Researcher: A tryptophan sits in the tail of our target, a type II toxin-antitoxin system HicA family toxin from Pseudomonadota, at the edge of a site spanning a helix, a strand and several loops.

The target sequence is: MRYYLSTGKQDKNITAMRNNPRDWRIEQLESVAAHAGLKVRKNGGSLVVIQRDGCPLEVCVPARKPIKAVYVLQLLALIDWSPD

The starting antibody Fv is: VH: EVQLQESGPSLVKPSQTLSLTCSVTGDSVSRNIWSWIRKFPGNKLEYMGYIDYNDDTEYHPSLKSRISITRDTSKNQYYLQLNSVTTEDTATYYCARYPLEYWGQGTSVTVSS VL: DIVLTQSPATLSVTPGDSVSLSCRASQSVSAWLHWYQQKSHESPRLLIKYASTLESGIPSRFSGSGSGTDFTLSINSVETEDFGMYFCQQGKPDLLTFGGGTKLEIK

Computed backbone of the complex, before any changes:
Amino acid sequence: MRYYLSTGKQDKNITAMRNNPRDWRIEQLESVAAHAGLKVRKNGGSLVVIQRDGCPLEVCVPARKPIKAVYVLQLLALIDWSPD
Amino acid sequence: EVQLQESGPSLVKPSQTLSLTCSVTGDSVSRNIWSWIRKFPGNKLEYMGYIDYNDDTEYHPSLKSRISITRDTSKNQYYLQLNSVTTEDTATYYCARYPLEYWGQGTSVTVSS
Amino acid sequence: DIVLTQSPATLSVTPGDSVSLSCRASQSVSAWLHWYQQKSHESPRLLIKYASTLESGIPSRFSGSGSGTDFTLSINSVETEDFGMYFCQQGKPDLLTFGGGTKLEIK
């Protein structure tokens, strides 16, 4: 149950990102990624790299503000990826 | 069903501005990211650029001095302007929704005296 | 710019043949590599996304493989409706690029 309550906020954020991928902060992308079970690493301080086990996709988000919508859309594609 | 349809002149004179319209149905141009692509004679494709929901644009570096992508959310349309055209701008122009799962049918534009 | 080099430029085959089309990127695109088919006077049609994921509605004779810089589109037992142009497209950076294309034509 504790995980369910914690994940409810990030499920709402994922839905909101799908409806409007603008105005998100890098910390929010990291939290959504962690919630979705994705691995997050910081590469040289200027990039945040997000990857999913078994998925060949890497999302490389410039840590500079503002976060462009294309990177939110790439994160959503990584979240939606399945190993079919 | 998301549909995109290009419209505009089929013939433009050198040094003039090419202006194209993309009309969108089944989705809103106020959301998502909207792109222009062109195909040259010889089947070479070029991604020209996009406009996002914040009116932020990104353009191909070779076009930055001449290109403008804009939108009108009340008409559910977005637009391409390409200034100072030459015969090298002769191509079929496509509108498409990023990440390019939906394309218009394309409109052929010839730049000729 | 990331340059995508497709080979061969033209591939002449008989229906029933199996073929492979190559796309090579000038730098790694991880798996942000997509394949499109374009027939004369039509818009491009997405076949394969993310290097290997078959798009809904695309026949299973199409498959994709690779990651990083070397990618392959395979067609097992080419059918008459498969003739046309095939393009790879990379989408890792926010400025997408296309390969030069491979023309698949009837022998």
């Amino acid at each position: 149950m504790r995980y369910y309550l914690s994940t409810g906020k990030q499920d709402k954020n994922i839905t909101a990102m799908r409806n409007n991928p603008r105005d998100w902060r890098i910390e929010q992308l990291e939290s959504v990624a962690a919630h979705a079970g994705l691995k997050v690493r910081k590469n040289g301080g200027s990039l945040v790299v997000i990857q999913r086990d078994g998925c060949p996709l890497e999302v490389c988000v410039p840590a500079r503000k503002p976060i462009k919508a294309v990177y939110v859309l790439q994160l959503l594609a990584l979240i939606d990826w399945s190993p079919d | 069903e998301v549909q995109l349809q290009e419209s505009g002149p089929s013939l433009v004179k050198p040094s003039q501005t090419l202006s194209l319209t993309c009309s969108v149905t089944g989705d809103s141009v106020s959301r998502n990211i909207w792109s222009w692509i062109r195909k040259f004679p010889g089947n070479k494709l070029e991604y020209m650029g996009y406009i996002d929901y914040n009116d932020d644009t990104e353009y191909h570096p070779s076009l930055k001095s001449r290109i403008s992508i804009t939108r009108d959310t009340s008409k559910n349309q977005y637009y391409l302007q390409l200034n100072s055209v030459t015969t090298e701008d002769t191509a079929t122009y496509y509108c498409a929704r990023y990440p390019l799962e939906y394309w218009g049918q394309g409109t052929s534009v010839t730049v000729s005296s | 710019d990331i340059v995508l080099t497709q080979s061969p430029a033209t591939l002449s085959v008989t229906p029933g043949d199996s073929v492979s089309l190559s796309c090579r990127a000038s730098q790694s695109v991880s798996a942000w590599l997509h394949w499109y088919q374009q027939k004369s006077h039509e818009s491009p049609r997405l076949l394969i996304k993310y290097a290997s994921t078959l798009e809904s509605g695309i026949p299973s004779r199409f498959s994709g493989s690779g990651s990083g810089t070397d990618f392959t589109l395979s067609i097992n037992s080419v059918e008459t409706e498969d003739f046309g142009m095939y393009f790879c497209q990379q989408g890792k950076p926010d400025l997408l690029t296309f390969g030069g294309g491979t023309k698949l034509e009837i022998k």

How do they fit together?

Modeller: Every structure and binding outcome here comes from computation, and none from experiment. HC and LC mark the antibody's heavy and light chains, each numbered sequentially. HC I33 and Y98 rest against target V70 and L73 on the helix. LC W32 lies among target L57, V59, Q74 and A77, while HC E58 and LC D94 form salt bridges with target K68. Each step is compared with the baseline, the best design so far.

Researcher: The first edit is LC S30D, in CDR-L1. The serine hydrogen-bonds to the backbone of target E58. What happens?

Modeller: Predicted affinity falls sharply, and the complex has no reliable pose. A carboxylate probably cannot replace the hydroxyl as a hydrogen-bond donor, and target E58 may also repel it.

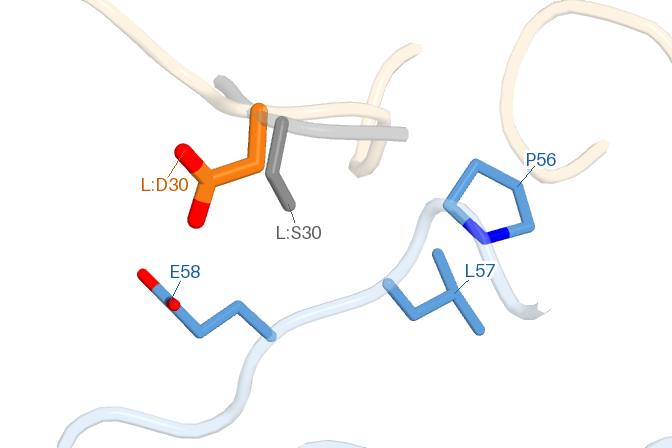
LC S30D beside target P56, L57 and E58, with the old side chain gray, the new one orange and target residues blue. Here and below, any dashes link polar atoms that lie close in one sampled model; the text counts only contacts that most of the models share.

Researcher: What about LC S30L, replacing that same hydrogen-bonding serine?

Modeller: It is a poorer predicted binder. Leucine leans against target E58 without the backbone bond, and a new hydrogen bond from LC D94 to target Y71 apparently does not compensate. The starting design remains the baseline.

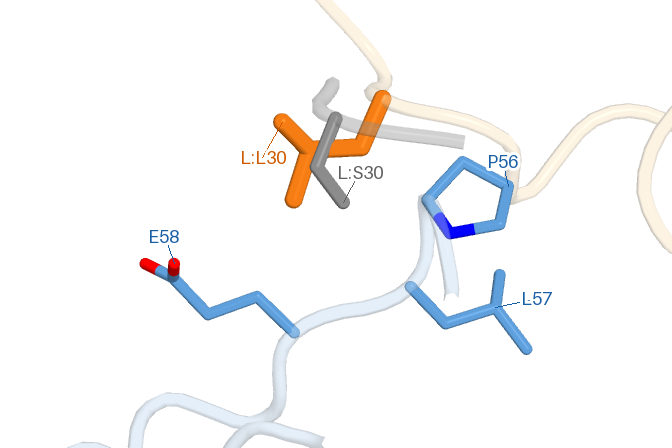
LC S30L beside target P56, L57 and E58.

Researcher: In CDR-L2, LC T53 only grazes the tail tryptophan, target W81. What does LC T53K do?

Modeller: It is predicted to be beneficial and becomes the baseline. Lysine lies against target W81 and D84 and hydrogen-bonds to the target S82 backbone. LC A31 also gains a backbone-to-backbone bond with target P56. Lysine's length probably lets it reach the tail, offering hydrocarbon to the ring and a positive tip to the acidic end.

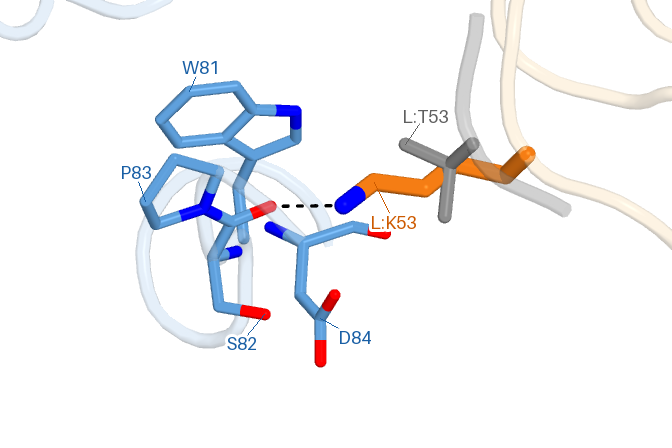
LC T53K with target W81, S82, P83 and D84.

Researcher: Next, LC S30G comes with LC Y50S. The serine now touches target L57 and E58 besides making its backbone bond, and the CDR-L2 tyrosine touches target L57.

Modeller: Predicted binding is much weaker, with no dependable pose. Shrinking both side chains may uncover target L57 and remove the hydrogen bond, but their effects cannot be separated.

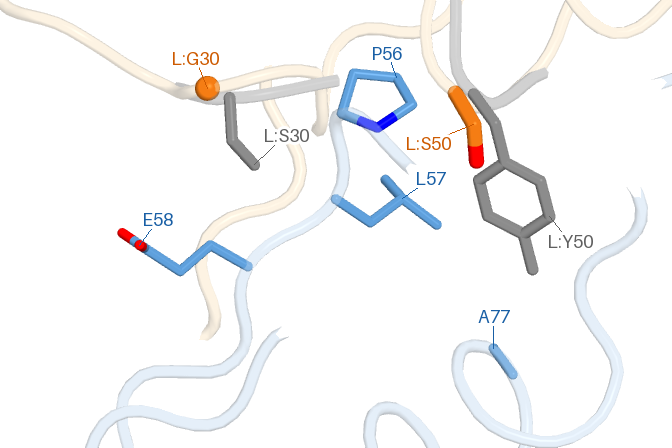
LC S30G and Y50S with target P56, L57, E58 and A77.

Researcher: And LC K53M, where lysine contacts target W81, S82 and D84?

Modeller: The predicted effect is negative. Methionine finds no lasting contact, which suggests that length alone is insufficient and that the charged amine holds lysine against the tail.

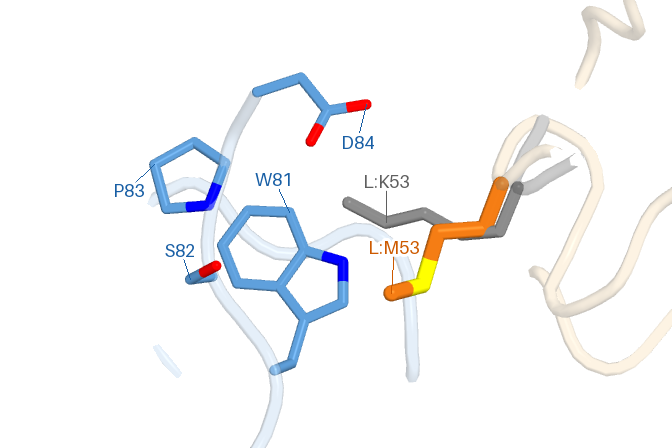
LC K53M with target W81, S82, P83 and D84.

Researcher: LC A31 sits against target P56 and L57, while LC G91, in CDR-L3, bonds through its backbone to target Q74. How does LC A31Y with LC G91E fare?

Modeller: The pair is predicted to be strongly deleterious. The tyrosine touches target P56, L57 and W81, and the glutamate keeps the backbone bond. LC Y50 gains contact with target W81, while HC Y53 loses target A69. These contacts do not explain so large a drop, though crowding at either position might.

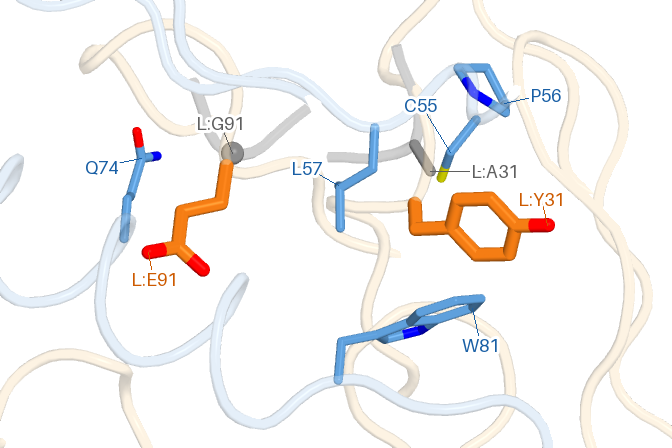
LC A31Y and G91E with target P56, L57, Q74 and W81.

Researcher: Take LC A31M alone. Besides touching target P56 and L57, the alanine has that backbone bond to P56.

Modeller: Predicted affinity falls steeply. Methionine still touches both residues, but its backbone bond is absent, and LC S30 bonds to the target P56 backbone instead. A small residue probably lets CDR-L1 seat closely here.

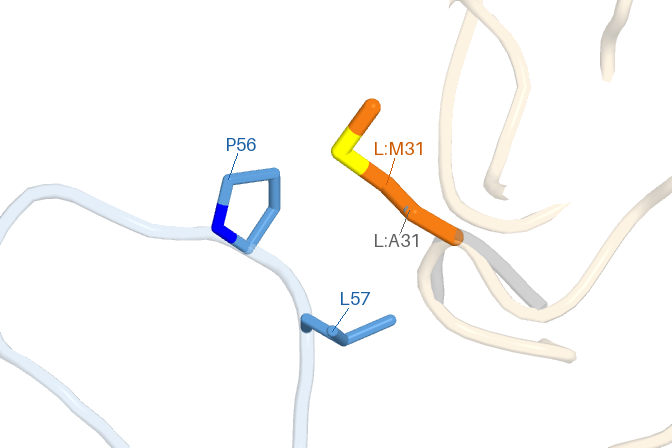
LC A31M against target P56 and L57.

Researcher: LC S30Q puts an amide where serine meets target L57 and the E58 backbone. What follows?

Modeller: Predicted binding is weaker. Glutamine keeps the backbone bond and adds one to the target E58 side chain, but no longer touches target L57. The longer, more flexible side chain may fit less well despite the extra bond.

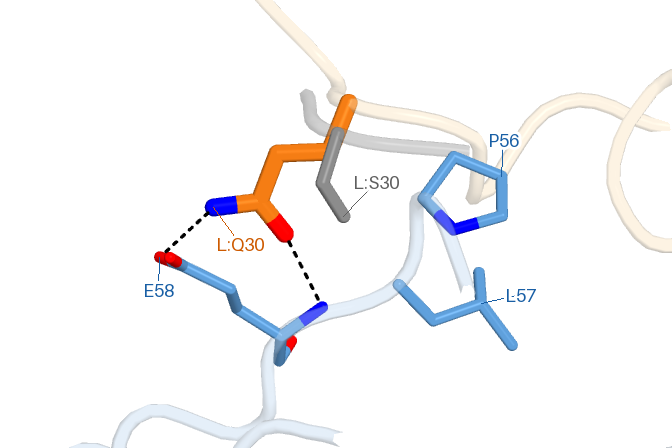
LC S30Q beside target P56, L57 and E58.

Researcher: And LC S30T, starting from those same serine contacts?

Modeller: It is predicted to be neutral, so serine stays. Threonine touches target E58 and bonds to its backbone, consistent with a preference for a short side chain bearing a hydroxyl.

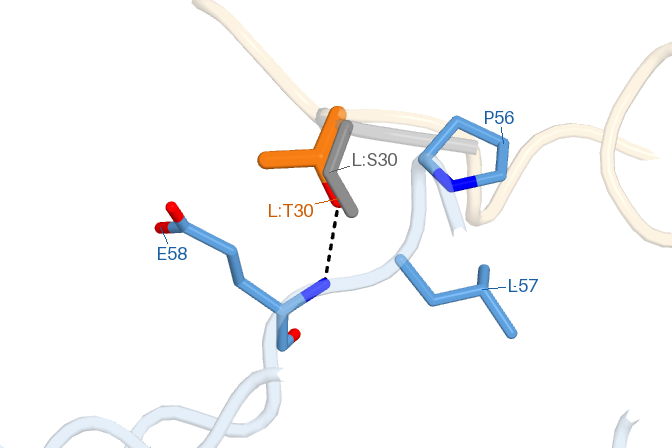
LC S30T beside target P56, L57 and E58.

Researcher: Now HC E58D with LC K53T. The CDR-H2 glutamate lies against target K68 in a salt bridge, and the LC lysine engages the target's tail.

Modeller: This makes a poorer predicted binder. Aspartate retains the salt bridge with less packing, threonine only brushes target W81, and the backbone bond between LC A31 and target P56 disappears. Undoing the earlier lysine gain could account for the drop, leaving the aspartate's effect uncertain.

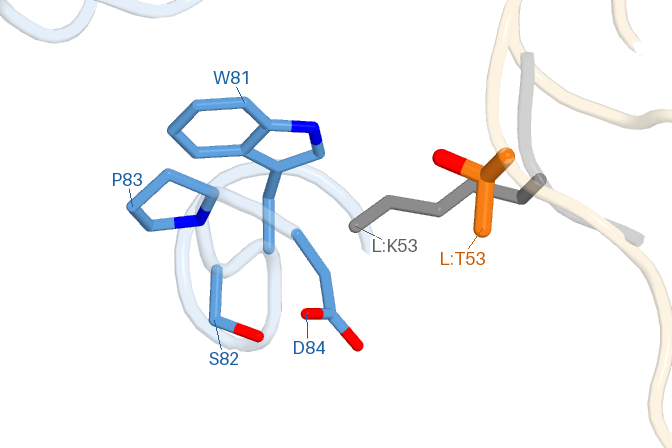
LC K53T with target W81, S82, P83 and D84.

Researcher: HC I33 in CDR-H1 and HC Y98 in CDR-H3 both cover target V70 and L73, and the isoleucine also meets target A69. What of HC I33F with HC Y98D?

Modeller: The predicted effect is strongly negative, and no trustworthy pose emerges. Phenylalanine may crowd the helix, and aspartate would bring charge to a hydrophobic patch. Either or both could be responsible.

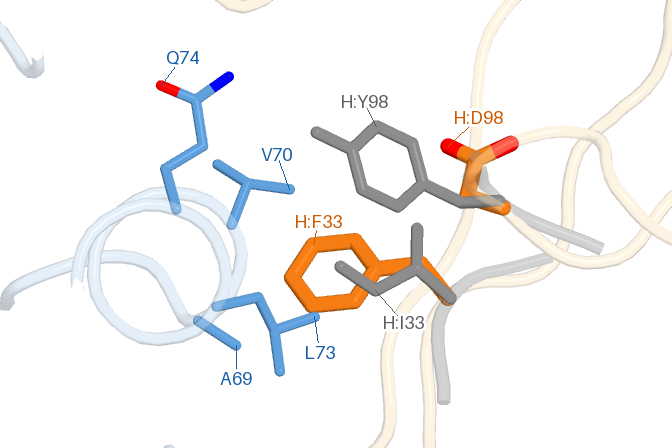
HC I33F and Y98D, laid onto the earlier design's pose, with target A69, V70, L73 and Q74.

Researcher: What does LC S30A do in place of the serine that contacts target L57 and E58?

Modeller: Predicted affinity falls. Alanine merely skims target P56 and E58. Since it differs from serine only by the hydroxyl, the hydrogen bond seems to matter along with small size.

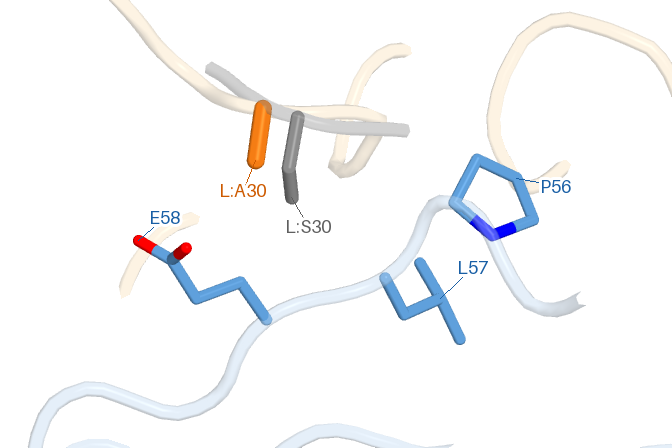
LC S30A beside target P56, L57 and E58.

Researcher: This step pairs LC K53T with LC D94V. The lysine contacts target W81, S82 and D84, while in this baseline the CDR-L3 aspartate only grazes target Y71.

Modeller: Predicted binding is about unchanged, and the baseline stays. Threonine has no stable contact, but valine settles against target K68 and Y71. Because threonine alone is less favorable than lysine, valine's packing plausibly makes up the difference.

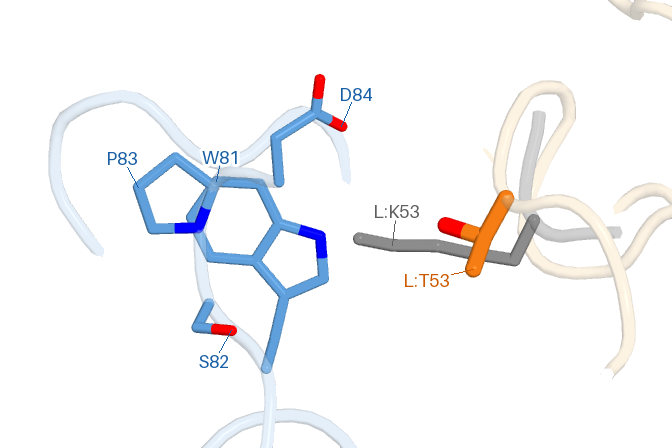
LC K53T with target W81, S82, P83 and D84.

Researcher: Consider LC W32Q with LC G91Y. The CDR-L1 tryptophan touches target L57, Q74 and A77 and bonds to the target E58 backbone. The glycine's backbone bonds to target Q74.

Modeller: That is a far poorer predicted binder. Glutamine, the new tyrosine's backbone and HC Y98 all hydrogen-bond to target Q74, but the tryptophan's contacts vanish, as does the LC A31 bond to target P56. Polar bonds probably cannot replace the broad ring, though the added tyrosine may also hurt.

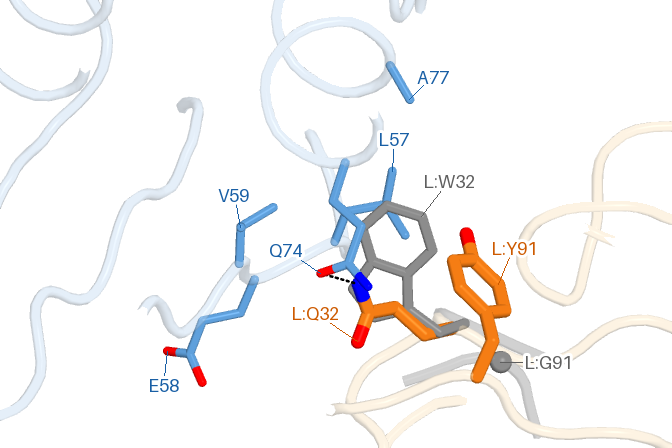
LC W32Q and G91Y with target L57, E58, V59, Q74 and A77.

Researcher: And LC W32T alone, where the ring spans target L57, E58, Q74 and A77?

Modeller: It is predicted to be highly deleterious, with no convincing pose. This isolates the tryptophan, whose ring probably matters because it can both cover a wide surface and donate a hydrogen bond.

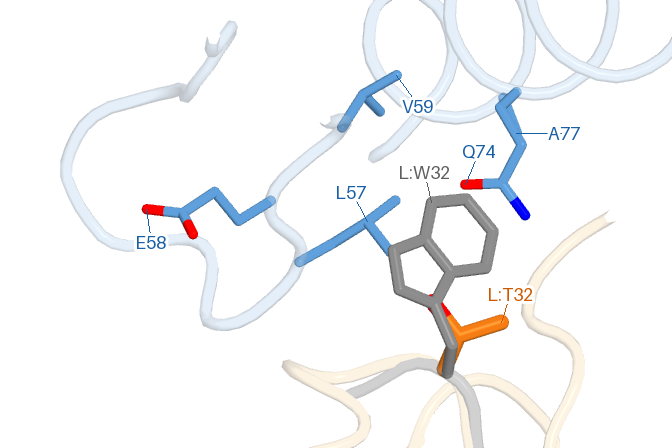
LC W32T with target L57, E58, V59, Q74 and A77.

Researcher: HC R31, in CDR-H1, has no persistent contact, and HC Y53, in CDR-H2, rests on target P21, R22 and A69. What happens with HC R31S and HC Y53P?

Modeller: Predicted affinity rises, and both join the baseline. Serine lightly touches target N19, N20 and P21, and proline keeps the tyrosine's partners. HC Y50 loses target V70, and LC A31 loses its bond to target P56, so the contacts offer no clear explanation. Proline may stiffen the loop, or removing arginine may ease repulsion near target R22.

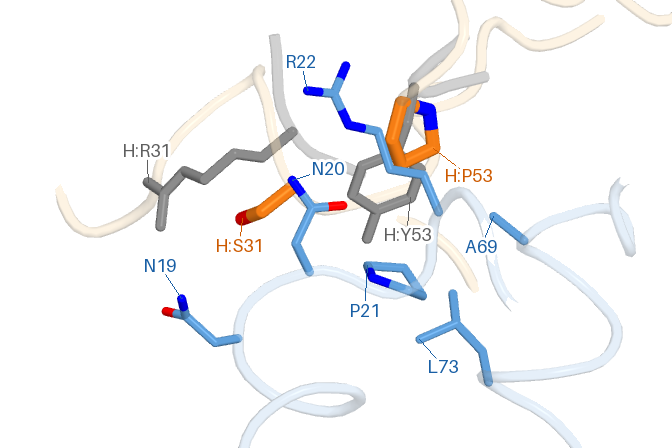
HC R31S and Y53P with target N19, N20, P21, R22 and A69.

Researcher: Next are LC A31K and LC P93E. The alanine touches target P56 and L57, and the CDR-L3 proline touches target V70, Y71 and Q74.

Modeller: Together they make predicted binding far weaker. Lysine retains only target P56, and glutamate makes no sustained contact. The LC K92 backbone gains a bond to target Q74, and LC D94 meets target V70 and forms a salt bridge with target K68. Even so, long charged residues seem ill suited to one or both of these close-packed positions.

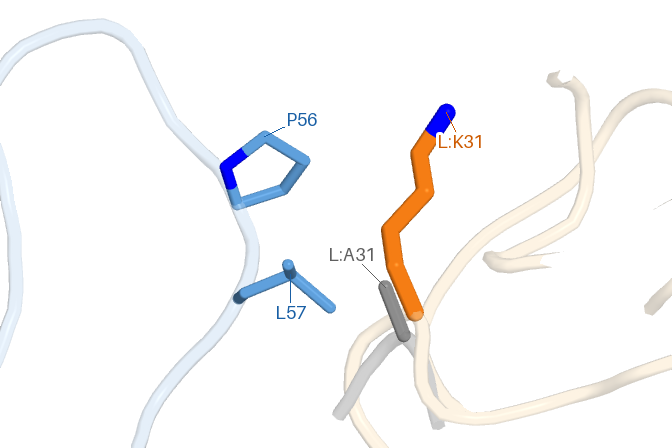
LC A31K against target P56 and L57.

Researcher: What about HC N32G with LC D94P? The CDR-H1 asparagine scarcely reaches target L73, and the aspartate just brushes target Y71.

Modeller: The predicted effect is positive, so both are carried forward. Glycine has no consistent contact and proline still only brushes target Y71, but the HC P53 backbone gains a hydrogen bond to target R22. The benefit may come from altered loop shape, and neither edit can be credited alone.

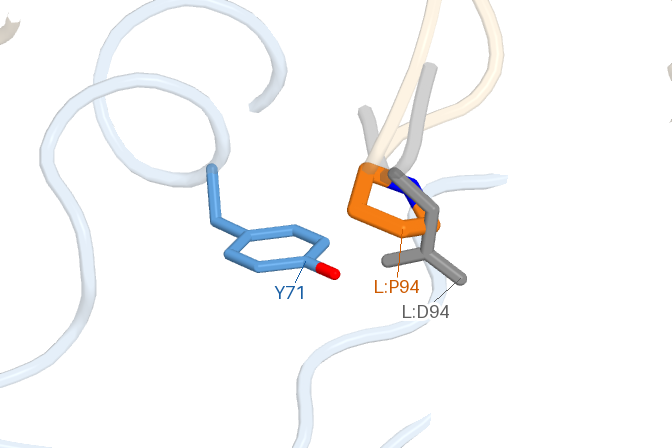
LC D94P near target Y71.

Researcher: Which design is best overall?

Modeller: This last baseline, a far better predicted binder than the start, with a confidently modelled interface. It carries HC R31S, N32G and Y53P, plus LC T53K and D94P.

Its sequence is: VH: EVQLQESGPSLVKPSQTLSLTCSVTGDSVSSGIWSWIRKFPGNKLEYMGYIDPNDDTEYHPSLKSRISITRDTSKNQYYLQLNSVTTEDTATYYCARYPLEYWGQGTSVTVSS VL: DIVLTQSPATLSVTPGDSVSLSCRASQSVSAWLHWYQQKSHESPRLLIKYASKLESGIPSRFSGSGSGTDFTLSINSVETEDFGMYFCQQGKPPLLTFGGGTKLEIK

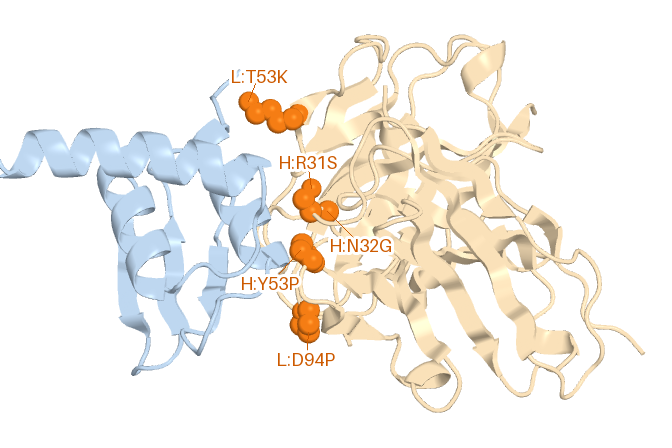
The whole final complex, with the target pale blue, the binder pale orange and side chains that differ from the start as orange spheres.

Researcher: What does this target want from a binder?

Modeller: The predictions favor a close-fitting CDR-L1 along target P56 to V59: tryptophan at LC 32, a small alanine at LC 31, and serine or threonine at LC 30 to bond with the target E58 backbone. At LC 53 they favor lysine, which finally lies on target W81, bonds to the S82 backbone and forms a salt bridge with D84.

On the target helix, they favor hydrophobic cover of V70 and its neighbors by HC I33, HC Y98 and LC P93, with the LC G91 backbone bonding to target Q74. Compact HC S31 and P53 meet the target loop from N20 to R22, and glycine at HC 32 and proline at LC 94 may help shape the binder's loops. All of those preferences rest on paired edits. In the final model, HC N54 also bonds to target R22 and D23, and HC D56 pairs with target K68, though neither position is varied.

The predictions disfavor bulk at LC 31, a smaller residue at LC 32, methionine at LC 53, and acidic, long or nonpolar residues at LC 30. More tentatively, they disfavor acidic side chains against the helix's hydrophobic face.